User: The target is UPF0122 protein Apau_0771 from Synergistaceae.

Target sequence: MEPEKRLEERLRMGRLYDRYGALLTPKQREACDLVLLQDWSLAEAASALGVTRQGIHDLIQRSREHLEEAEAALGFLKERQKLHRALADLVGRHREELPEPFVRELFVLIEPEEGDSADV

Starting nanobody, numbered sequentially: QVQLVESGGGSVQAGGSLRLSCAASGVTLSLAVAGWFRQAPGKQREFVAAISLSRGSSYYADSVKGRFTITRDNAKNTMYLQMDSLKPEDTAVYYCNAYTYSLSGSNAQYWGQGTQVTVSS

Modelled complex:
């Protein structure tokens, strides 16, 4: 499995979990906290939660499905990205009318990497 | 500020129906998603259903799919949870909840005070 694809998948799951983790069952959240946030192995998480390694794998897979279904229905990440792009475009169209310190502050707020998973 | 007020809770026999309402007031134009959570005694709060206020599309917990329906009335700033085929395990305090879109990405959430639903065998 290519490392870049694995990292991209983890980053997306992290962003979805940040937005939609409350929609998961308590057991699913426990599994995701250990495996997705704390980077525990499936074996370690299985031991901590008193289930089999296959049980943890199934919890994580079910959680990923729920997170993706929630985003497909509710669109929170997609709509936020759309808003950020629209705002950046608006600022760009009016750049000569805006003070440079204001523009710099705004782009710090709408930076995609900071706005996706690290903002809490 | 946004204030959410639940209503429509009560007691019913298993197999019965109830309809919960959640009325929003205050600065509601920024609300993006609304939904329901529930908490039974001694248990963690769990997700029930959510709806996009702009799209109208909905998402349900597996335990309620096919029995519960979430809808919205944007003109009244109210959302509803129709609960059919109720079971004793649906007994809980039901909380409505809403999220805003935030430019900074902060998790601006609002919660109601809760309404009791009791389903008897």
């Amino acid at each position: 499995m290519e490392p870049e694809k694995r990292l991209e998948e983890r980053l997306r799951m992290g962003r979805l979990y940040d937005r939609y983790g409350a929609l998961l069952t308590p057991k699913q959240r426990e599994a995701c906290d250990l495996v997705l946030l704390q980077d525990w192995s499936l074996a370690e998480a299985a031991s901590a939660l008193g289930v089999t390694r296959q049980g943890i794998h199934d919890l994580i897979q079910r959680s990923r499905e729920h997170l993706e279904e929630a985003e497909a229905a509710l669109g929170f990440l997609k709509e936020r990205q759309k808003l950020h792009r629209a705002l950046a475009d608006l600022v760009g169209r009016h750049r000569e009318e805006l003070p440079e310190p204001f523009v710099r502050e705004l782009f710090v707020l709408i930076e995609p990497e900071e706005g996706d998973s690290a903002d809490v | 500020q946004v204030q959410l007020v639940e209503s429509g809770g009560g007691s019913v026999q298993a197999g019965g129906s109830l309809r919960l309402s959640c009325a929003a007031s205050g600065v509601t134009l920024s609300l993006a998603v609304a939904g329901w959570f529930r908490q039974a005694p001694g248990k963690q709060r769990e997700f029930v259903a959510a709806i996009s206020l702009s799209r109208g599309s909905s998402y349900y917990a597996d335990s309620v799919k096919g029995r519960f329906t979430i809808t919205r009335d944007n003109a009244k700033n109210t959302m509803y949870l129709q609960m059919d085929s109720l079971k004793p395990e649906d007994t809980a305090v039901y909380y409505c909840n809403a999220y805003t879109y935030s430019l900074s990405g902060s998790n601006a959430q609002y919660w109601g005070q809760g309404t009791q639903v009791t389903v008897s065998s």

Advisor: All structures and binding effects here are model predictions, so experiments might show something different.

User: What does A32F+N107D do to the binder? Ala32 in CDR1 has no steady contact, and Asn107 in CDR3 grazes target Arg19.

Advisor: This variant is a better predicted binder, and both changes carry forward. Asp107 forms salt bridges with target Arg19 and Arg80, while binder Val33 and Tyr101 gain packing on target Phe76 and Leu83. Phe32 has no steady contact. A negative charge between two arginines plausibly helps, though neither change is tested alone.

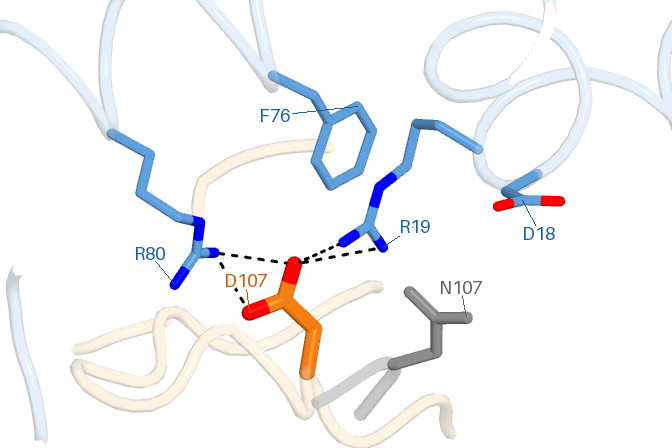
N107D is shown near target Asp18, Arg19, Phe76 and Arg80, with the old side chain gray, the new one orange and the target blue. The close-ups each come from a single predicted structure, whose polar contacts are dashed; the discussion ignores those that don't recur across predictions.

User: What about F32Q+D107W? Phe32 has no lasting contact, and Asp107 pairs with those two target arginines.

Advisor: It comes out behind the best design so far in the prediction. Gln32 packs on target Phe76, and Trp107 on Arg19 and Phe76. The added packing probably fails to repay the lost salt bridges.

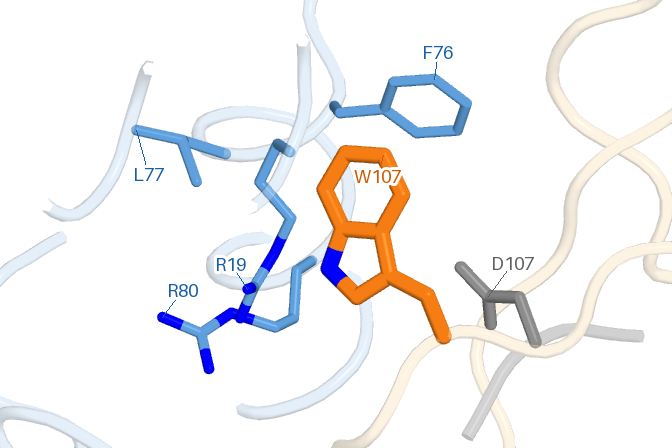
D107W appears with target Arg19, Phe76, Leu77 and Arg80.

User: And V33Y+S58Y? Val33 in CDR1 rests on target Leu74 and Phe76, while Ser58 in CDR2 brushes Ala73.

Advisor: The pair is predicted to weaken binding greatly, and no reliable binding arrangement emerges. Tyrosine may be too large for valine's hydrophobic niche, but either change could be responsible.

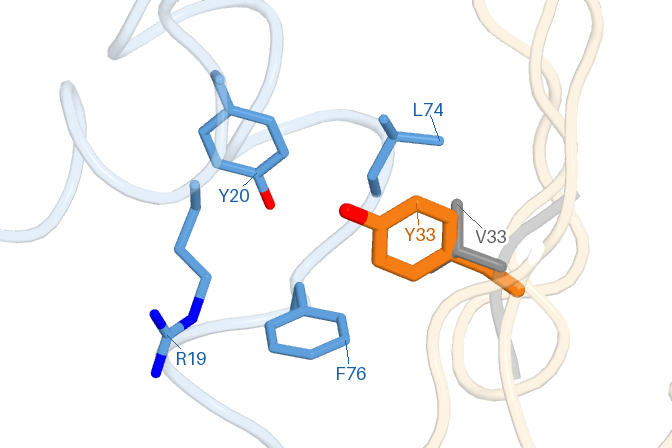
V33Y is drawn with target Arg19, Tyr20, Leu74 and Phe76.

User: How does S57Y+S104M fare? Ser57 in CDR2 hydrogen-bonds to the backbone of target Ala73, and Ser104 in CDR3 skims Leu109.

Advisor: It is a far poorer predicted binder, with no dependable placement on the target. Serine can sit close against a backbone, where a tyrosine ring may not fit, though the methionine could also interfere.

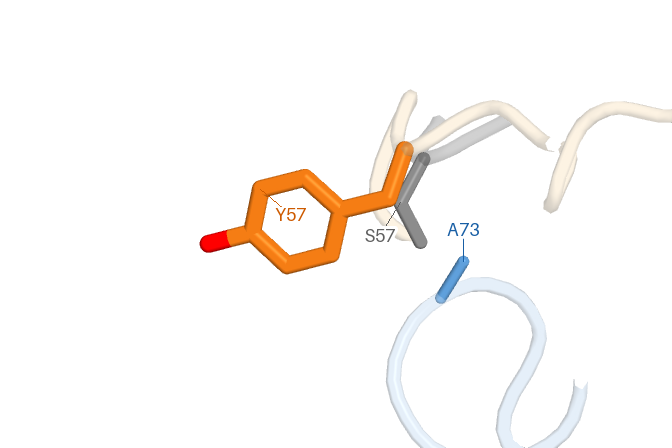
S57Y is shown beside target Ala73.

User: What happens with I51P+Y101H? Ile51 in CDR2 hardly reaches target Leu74, and Tyr101 in CDR3 lies against Arg80 and Leu83.

Advisor: These changes are predicted to destabilize the complex severely, leaving its geometry uncertain. Proline could distort the strand leading into CDR2, and histidine offers target Leu83 a more polar partner.

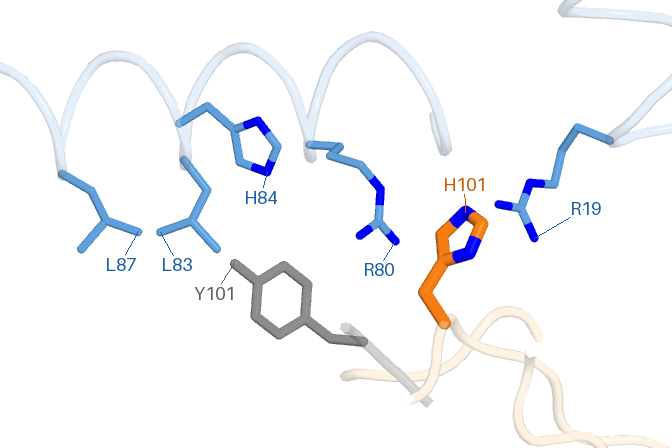
Y101H appears with target Arg80, Leu83, His84 and Leu87.

User: What of Y59D+D107P? Tyr59 in CDR2 packs on target Leu23, Glu69 and Ala70 and hydrogen-bonds to His66. Asp107 holds its salt bridges.

Advisor: The variant falls far behind in the prediction and has no trustworthy docked position. Aspartate would replace a broad ring with a negative charge near target Glu69, while proline cannot pair with the arginines. Both plausibly hurt.

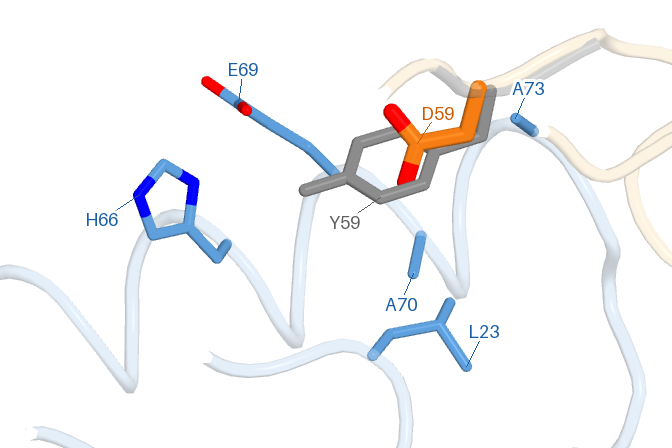
Y59D is drawn with target Leu23, His66, Glu69 and Ala70.

User: And I51D+D107W? Ile51 grazes target Leu74, and Asp107 bridges Arg19 and Arg80.

Advisor: Predicted binding is much weaker, with no convincing arrangement of the two proteins. The earlier Trp107 variant still docks, which casts suspicion on Asp51. This position usually faces into a nanobody's core, where charge is costly.

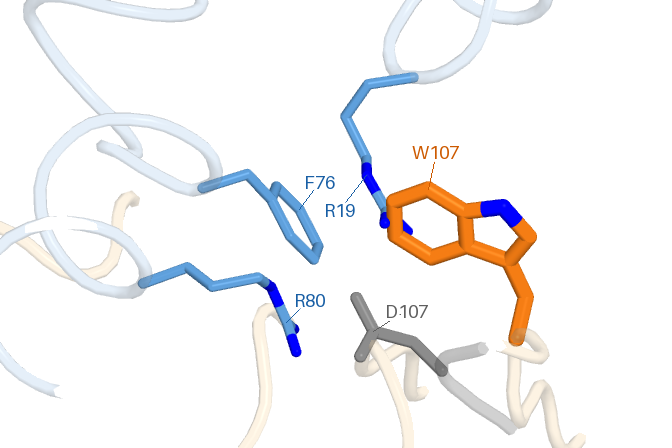
D107W is shown with target Arg19, Phe76 and Arg80.

User: How about R55W+Y59F? Arg55 in CDR2 hydrogen-bonds to the backbone of target Ala72, and Tyr59 combines its packing with a bond to His66.

Advisor: This is a poorer predicted binder. Trp55 bonds to target Glu79 instead, and Phe59 keeps the packing but loses the His66 bond. Binder Leu103 also loses its backbone bond to target His84. The net loss of hydrogen bonds may explain the decline.

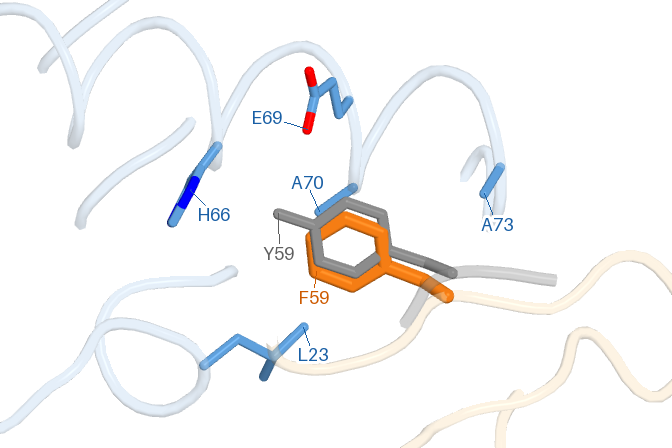
Y59F appears with target Leu23, His66, Glu69 and Ala70.

User: What does F32G+G105S do? Phe32 lacks a steady partner, and Gly105 in CDR3 brushes target Arg19 and Arg80.

Advisor: Predicted binding is essentially unchanged, so the best design so far stays. Gly32 grazes target Phe76, and Ser105 makes no lasting contact. CDR2 gains contacts with target Ala73 and Leu74, while bonds to His66 and His84 disappear, perhaps cancelling the gain.

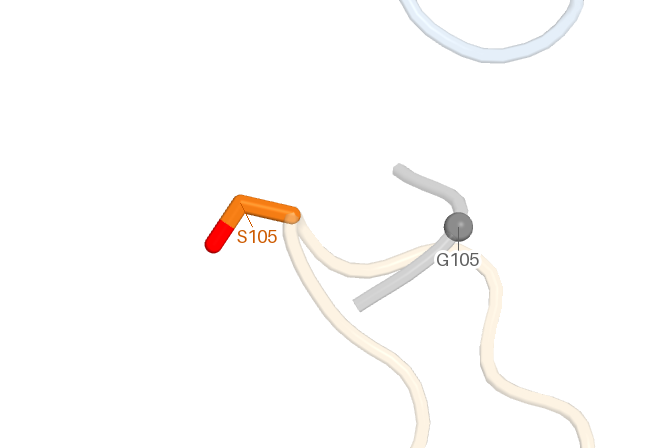
G105S is shown with no target residue close enough to draw.

User: And S58A+Y101V? Ser58 just reaches target Ala73, and Tyr101 packs on Arg80 and Leu83.

Advisor: Together they are predicted to strengthen binding, and both are kept. Ala58 still only grazes target Ala73, but Val101 contacts Phe76, Glu79, Arg80 and Leu83. Binder Phe32 now settles on target Gly75 and Glu79. A compact hydrophobic residue at 101 may let the loops sit closer, although Ala58 could contribute.

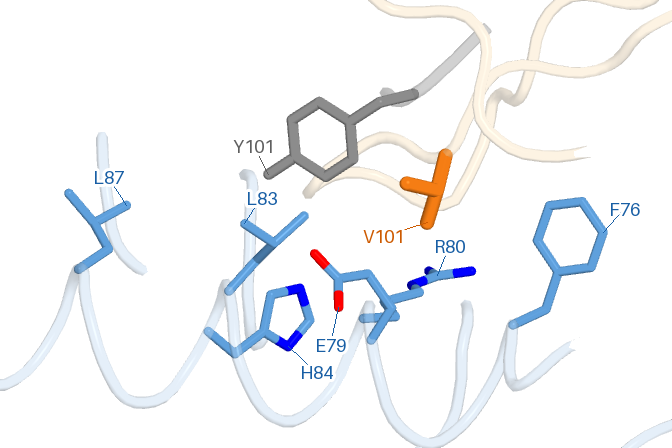
Y101V is drawn with target Phe76, Glu79, Arg80 and Leu83.

User: What about V33E+S52I? Val33 packs on target Leu74 and Phe76, and Ser52 in CDR2 lightly touches Ala73 and Leu74.

Advisor: In the prediction it comes out far behind, without a reliable pose. Glutamate would press a charge against a hydrophobic patch, and branched isoleucine may crowd the target backbone.

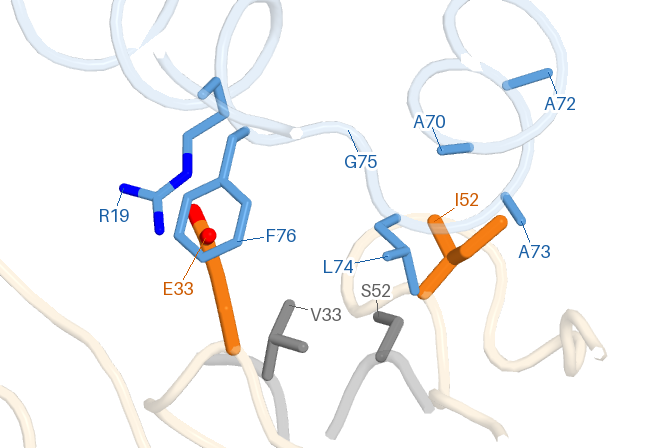
V33E and S52I appear with target Ala73, Leu74, Gly75 and Phe76.

User: How does L29S+S52N compare? Leu29 in CDR1 has no steady contact, and Ser52 skims target Ala73 and Leu74.

Advisor: It is predicted to stabilize the complex and becomes the best design so far. Asn52 hydrogen-bonds to the backbone of target Leu74, while Ser29 makes no steady contact. Asparagine's longer polar reach is a likely reason, though an indirect effect of Ser29 remains possible.

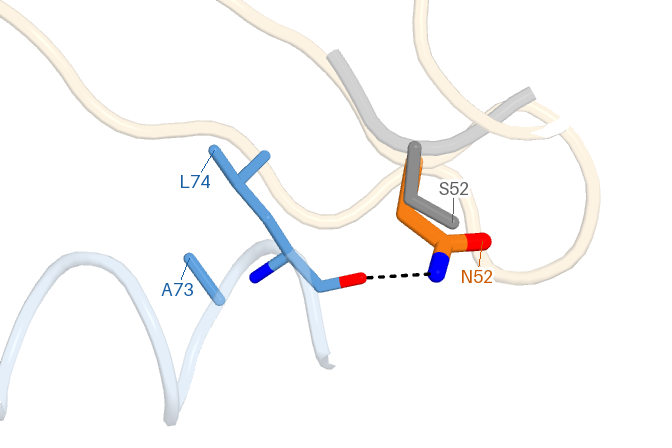
S52N is shown with target Ala73 and Leu74.

User: And R55W+A58Y? Arg55 now bonds to the backbones of target Ala72 and Ala73, and Ala58 grazes Ala73.

Advisor: The pair is predicted to weaken binding. Trp55 finds no steady partner, Tyr58 adds little contact, and binder Tyr59 loses its packing on target Leu74. Arginine's flexible hydrogen-bond donors probably suit this helix end better. Since Tyr58 permits docking here, V33Y looks the likelier culprit in V33Y+S58Y.

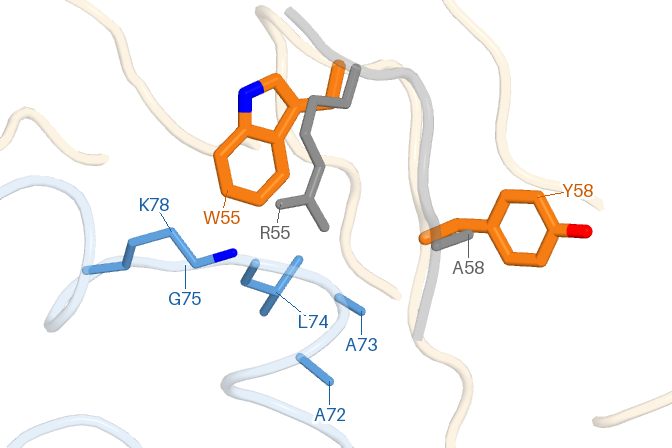
R55W and A58Y are drawn with target Ala72, Ala73, Leu74 and Lys78.

User: What happens with N52M+L103Y? Asn52 bonds to target Leu74. Leu103 in CDR3 packs on target Leu83 and His84, and its backbone bonds to Arg80 and His84.

Advisor: The result is a much poorer predicted binder whose placement is unresolved. Methionine cannot replace asparagine's hydrogen bond, and tyrosine may crowd the target helix.

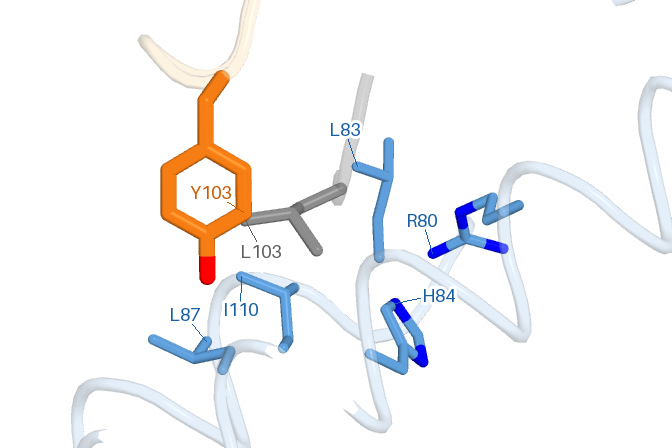
L103Y appears with target Arg80, Leu83, His84 and Ile110.

User: How about F32L+Y59W? Phe32 covers target Gly75, Phe76 and Glu79. Tyr59 packs on Leu23, Glu69, Ala70 and Leu74 and bonds to the His66 backbone.

Advisor: It trails far behind in the prediction. Leu32 keeps target Phe76 and Glu79 but misses Gly75. Trp59 trades Leu74 for Ala73 and loses the His66 bond. Those losses probably matter, though they do not fully explain so large a drop.

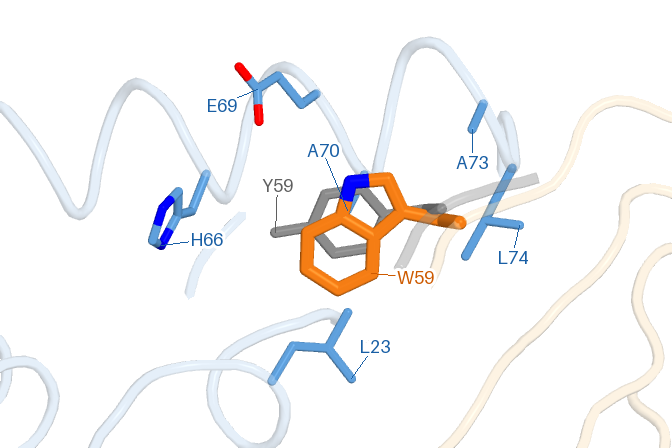
Y59W is shown with target Leu23, His66, Ala73 and Leu74.

User: And Y59A+L103Y? Tyr59 spans target Leu23 to Leu74, and Leu103 lies on Leu83 and His84.

Advisor: These are predicted to destabilize the complex greatly. Ala59 retains only target Leu74, and binder Gln44 loses its bond to target Arg29. Tyr103 keeps its backbone bonds, leaves Leu83, packs on Leu109 and Ile110, and bonds to the Ile110 backbone. Losing the ring at 59 seems the larger cost. Tyr103 can evidently dock, which points toward N52M in their earlier pairing.

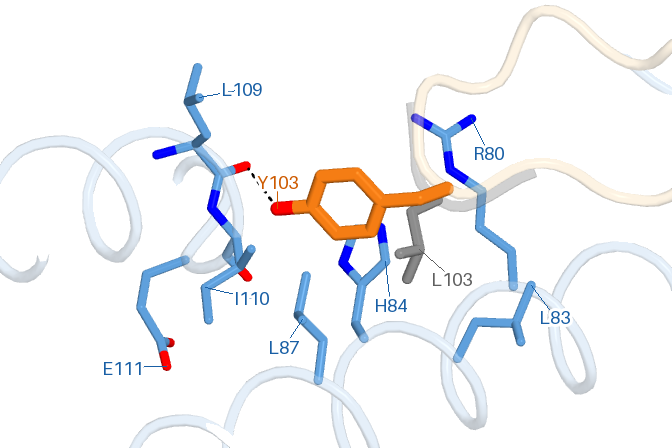
L103Y is drawn with target Arg80, His84, Leu109 and Ile110.

User: What does Y59N+G105D do? Tyr59 has its broad packing and target His66 bond, and Gly105 brushes Arg80.

Advisor: Binding is predicted to weaken sharply, with no credible pose. Asparagine is probably too small and polar to replace the ring. Aspartate might complement target Arg80, but could strain a loop that relies on glycine's flexibility.

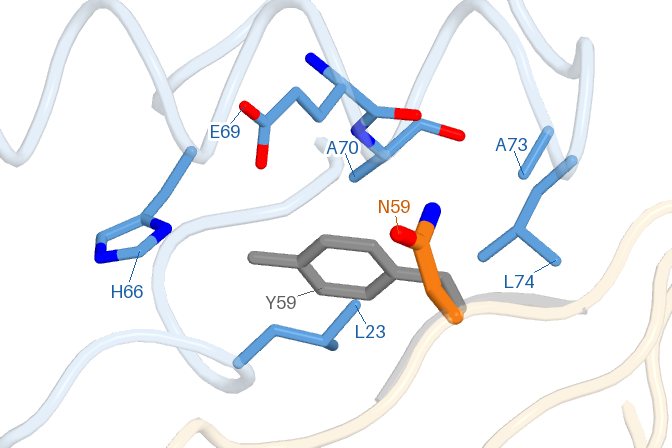
Y59N appears with target Leu23, His66, Glu69 and Leu74.

User: What about Y59L+D107Y? Tyr59 has those same contacts, and Asp107 now forms a salt bridge with target Arg19 alone.

Advisor: This variant is a poorer predicted binder. Leu59 reaches only target Ala70 and Leu74. Tyr107 gives up the salt bridge, packs on Phe76 and Arg80, and bonds to the Phe76 backbone. Binder Phe32, Val101 and Ser102 also lose contacts, suggesting that the loops shift unfavorably.

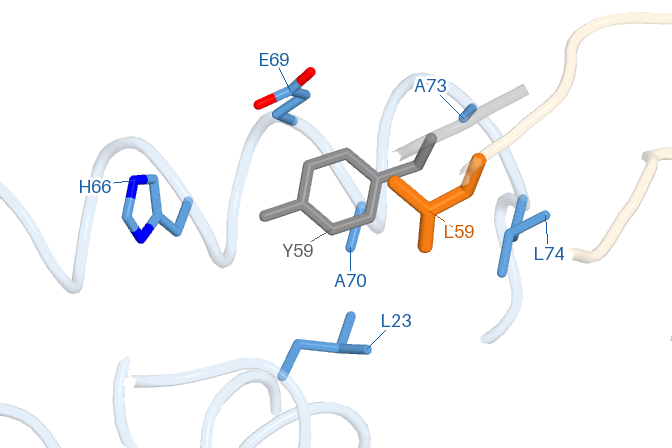
Y59L is shown with target Leu23, His66, Ala70 and Leu74.

User: Which design is best overall, and what does this target want?

Advisor: The best carries L29S+A32F+S52N+S58A+Y101V+N107D. It is a far better predicted binder than the start, with a confidently modelled interface.

Final sequence: QVQLVESGGGSVQAGGSLRLSCAASGVTSSLFVAGWFRQAPGKQREFVAAINLSRGSAYYADSVKGRFTITRDNAKNTMYLQMDSLKPEDTAVYYCNAYTVSLSGSDAQYWGQGTQVTVSS

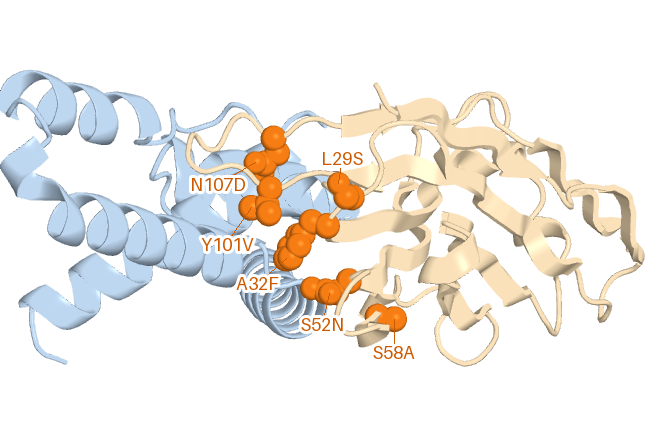
The whole final complex shows the target pale blue, the binder pale orange and the changed side chains as orange spheres.

The predictions favor tyrosine at binder position 59, packing across target Leu23, Glu69, Ala70 and Leu74 while bonding to His66. Around target Leu74, Phe76 and Leu83, they favor fitted hydrophobic side chains: Phe32, Val33, Val101 and Leu103. The target backbone from Ala72 to Leu74 suits hydrogen-bond donors, namely binder Asn52, Arg55 and Ser57, while target Arg19 suits a negative charge at 107. Binder framework residues Gln44, Phe47 and Asp62 add contacts with target Arg29, Leu23 and His66, respectively.

The predictions disfavor replacing Tyr59, putting bulk or charge at 33, placing proline or charge at 51, and trading those polar contacts for large hydrophobic side chains. Because every variant pairs two changes, each preference for a single position remains an inference.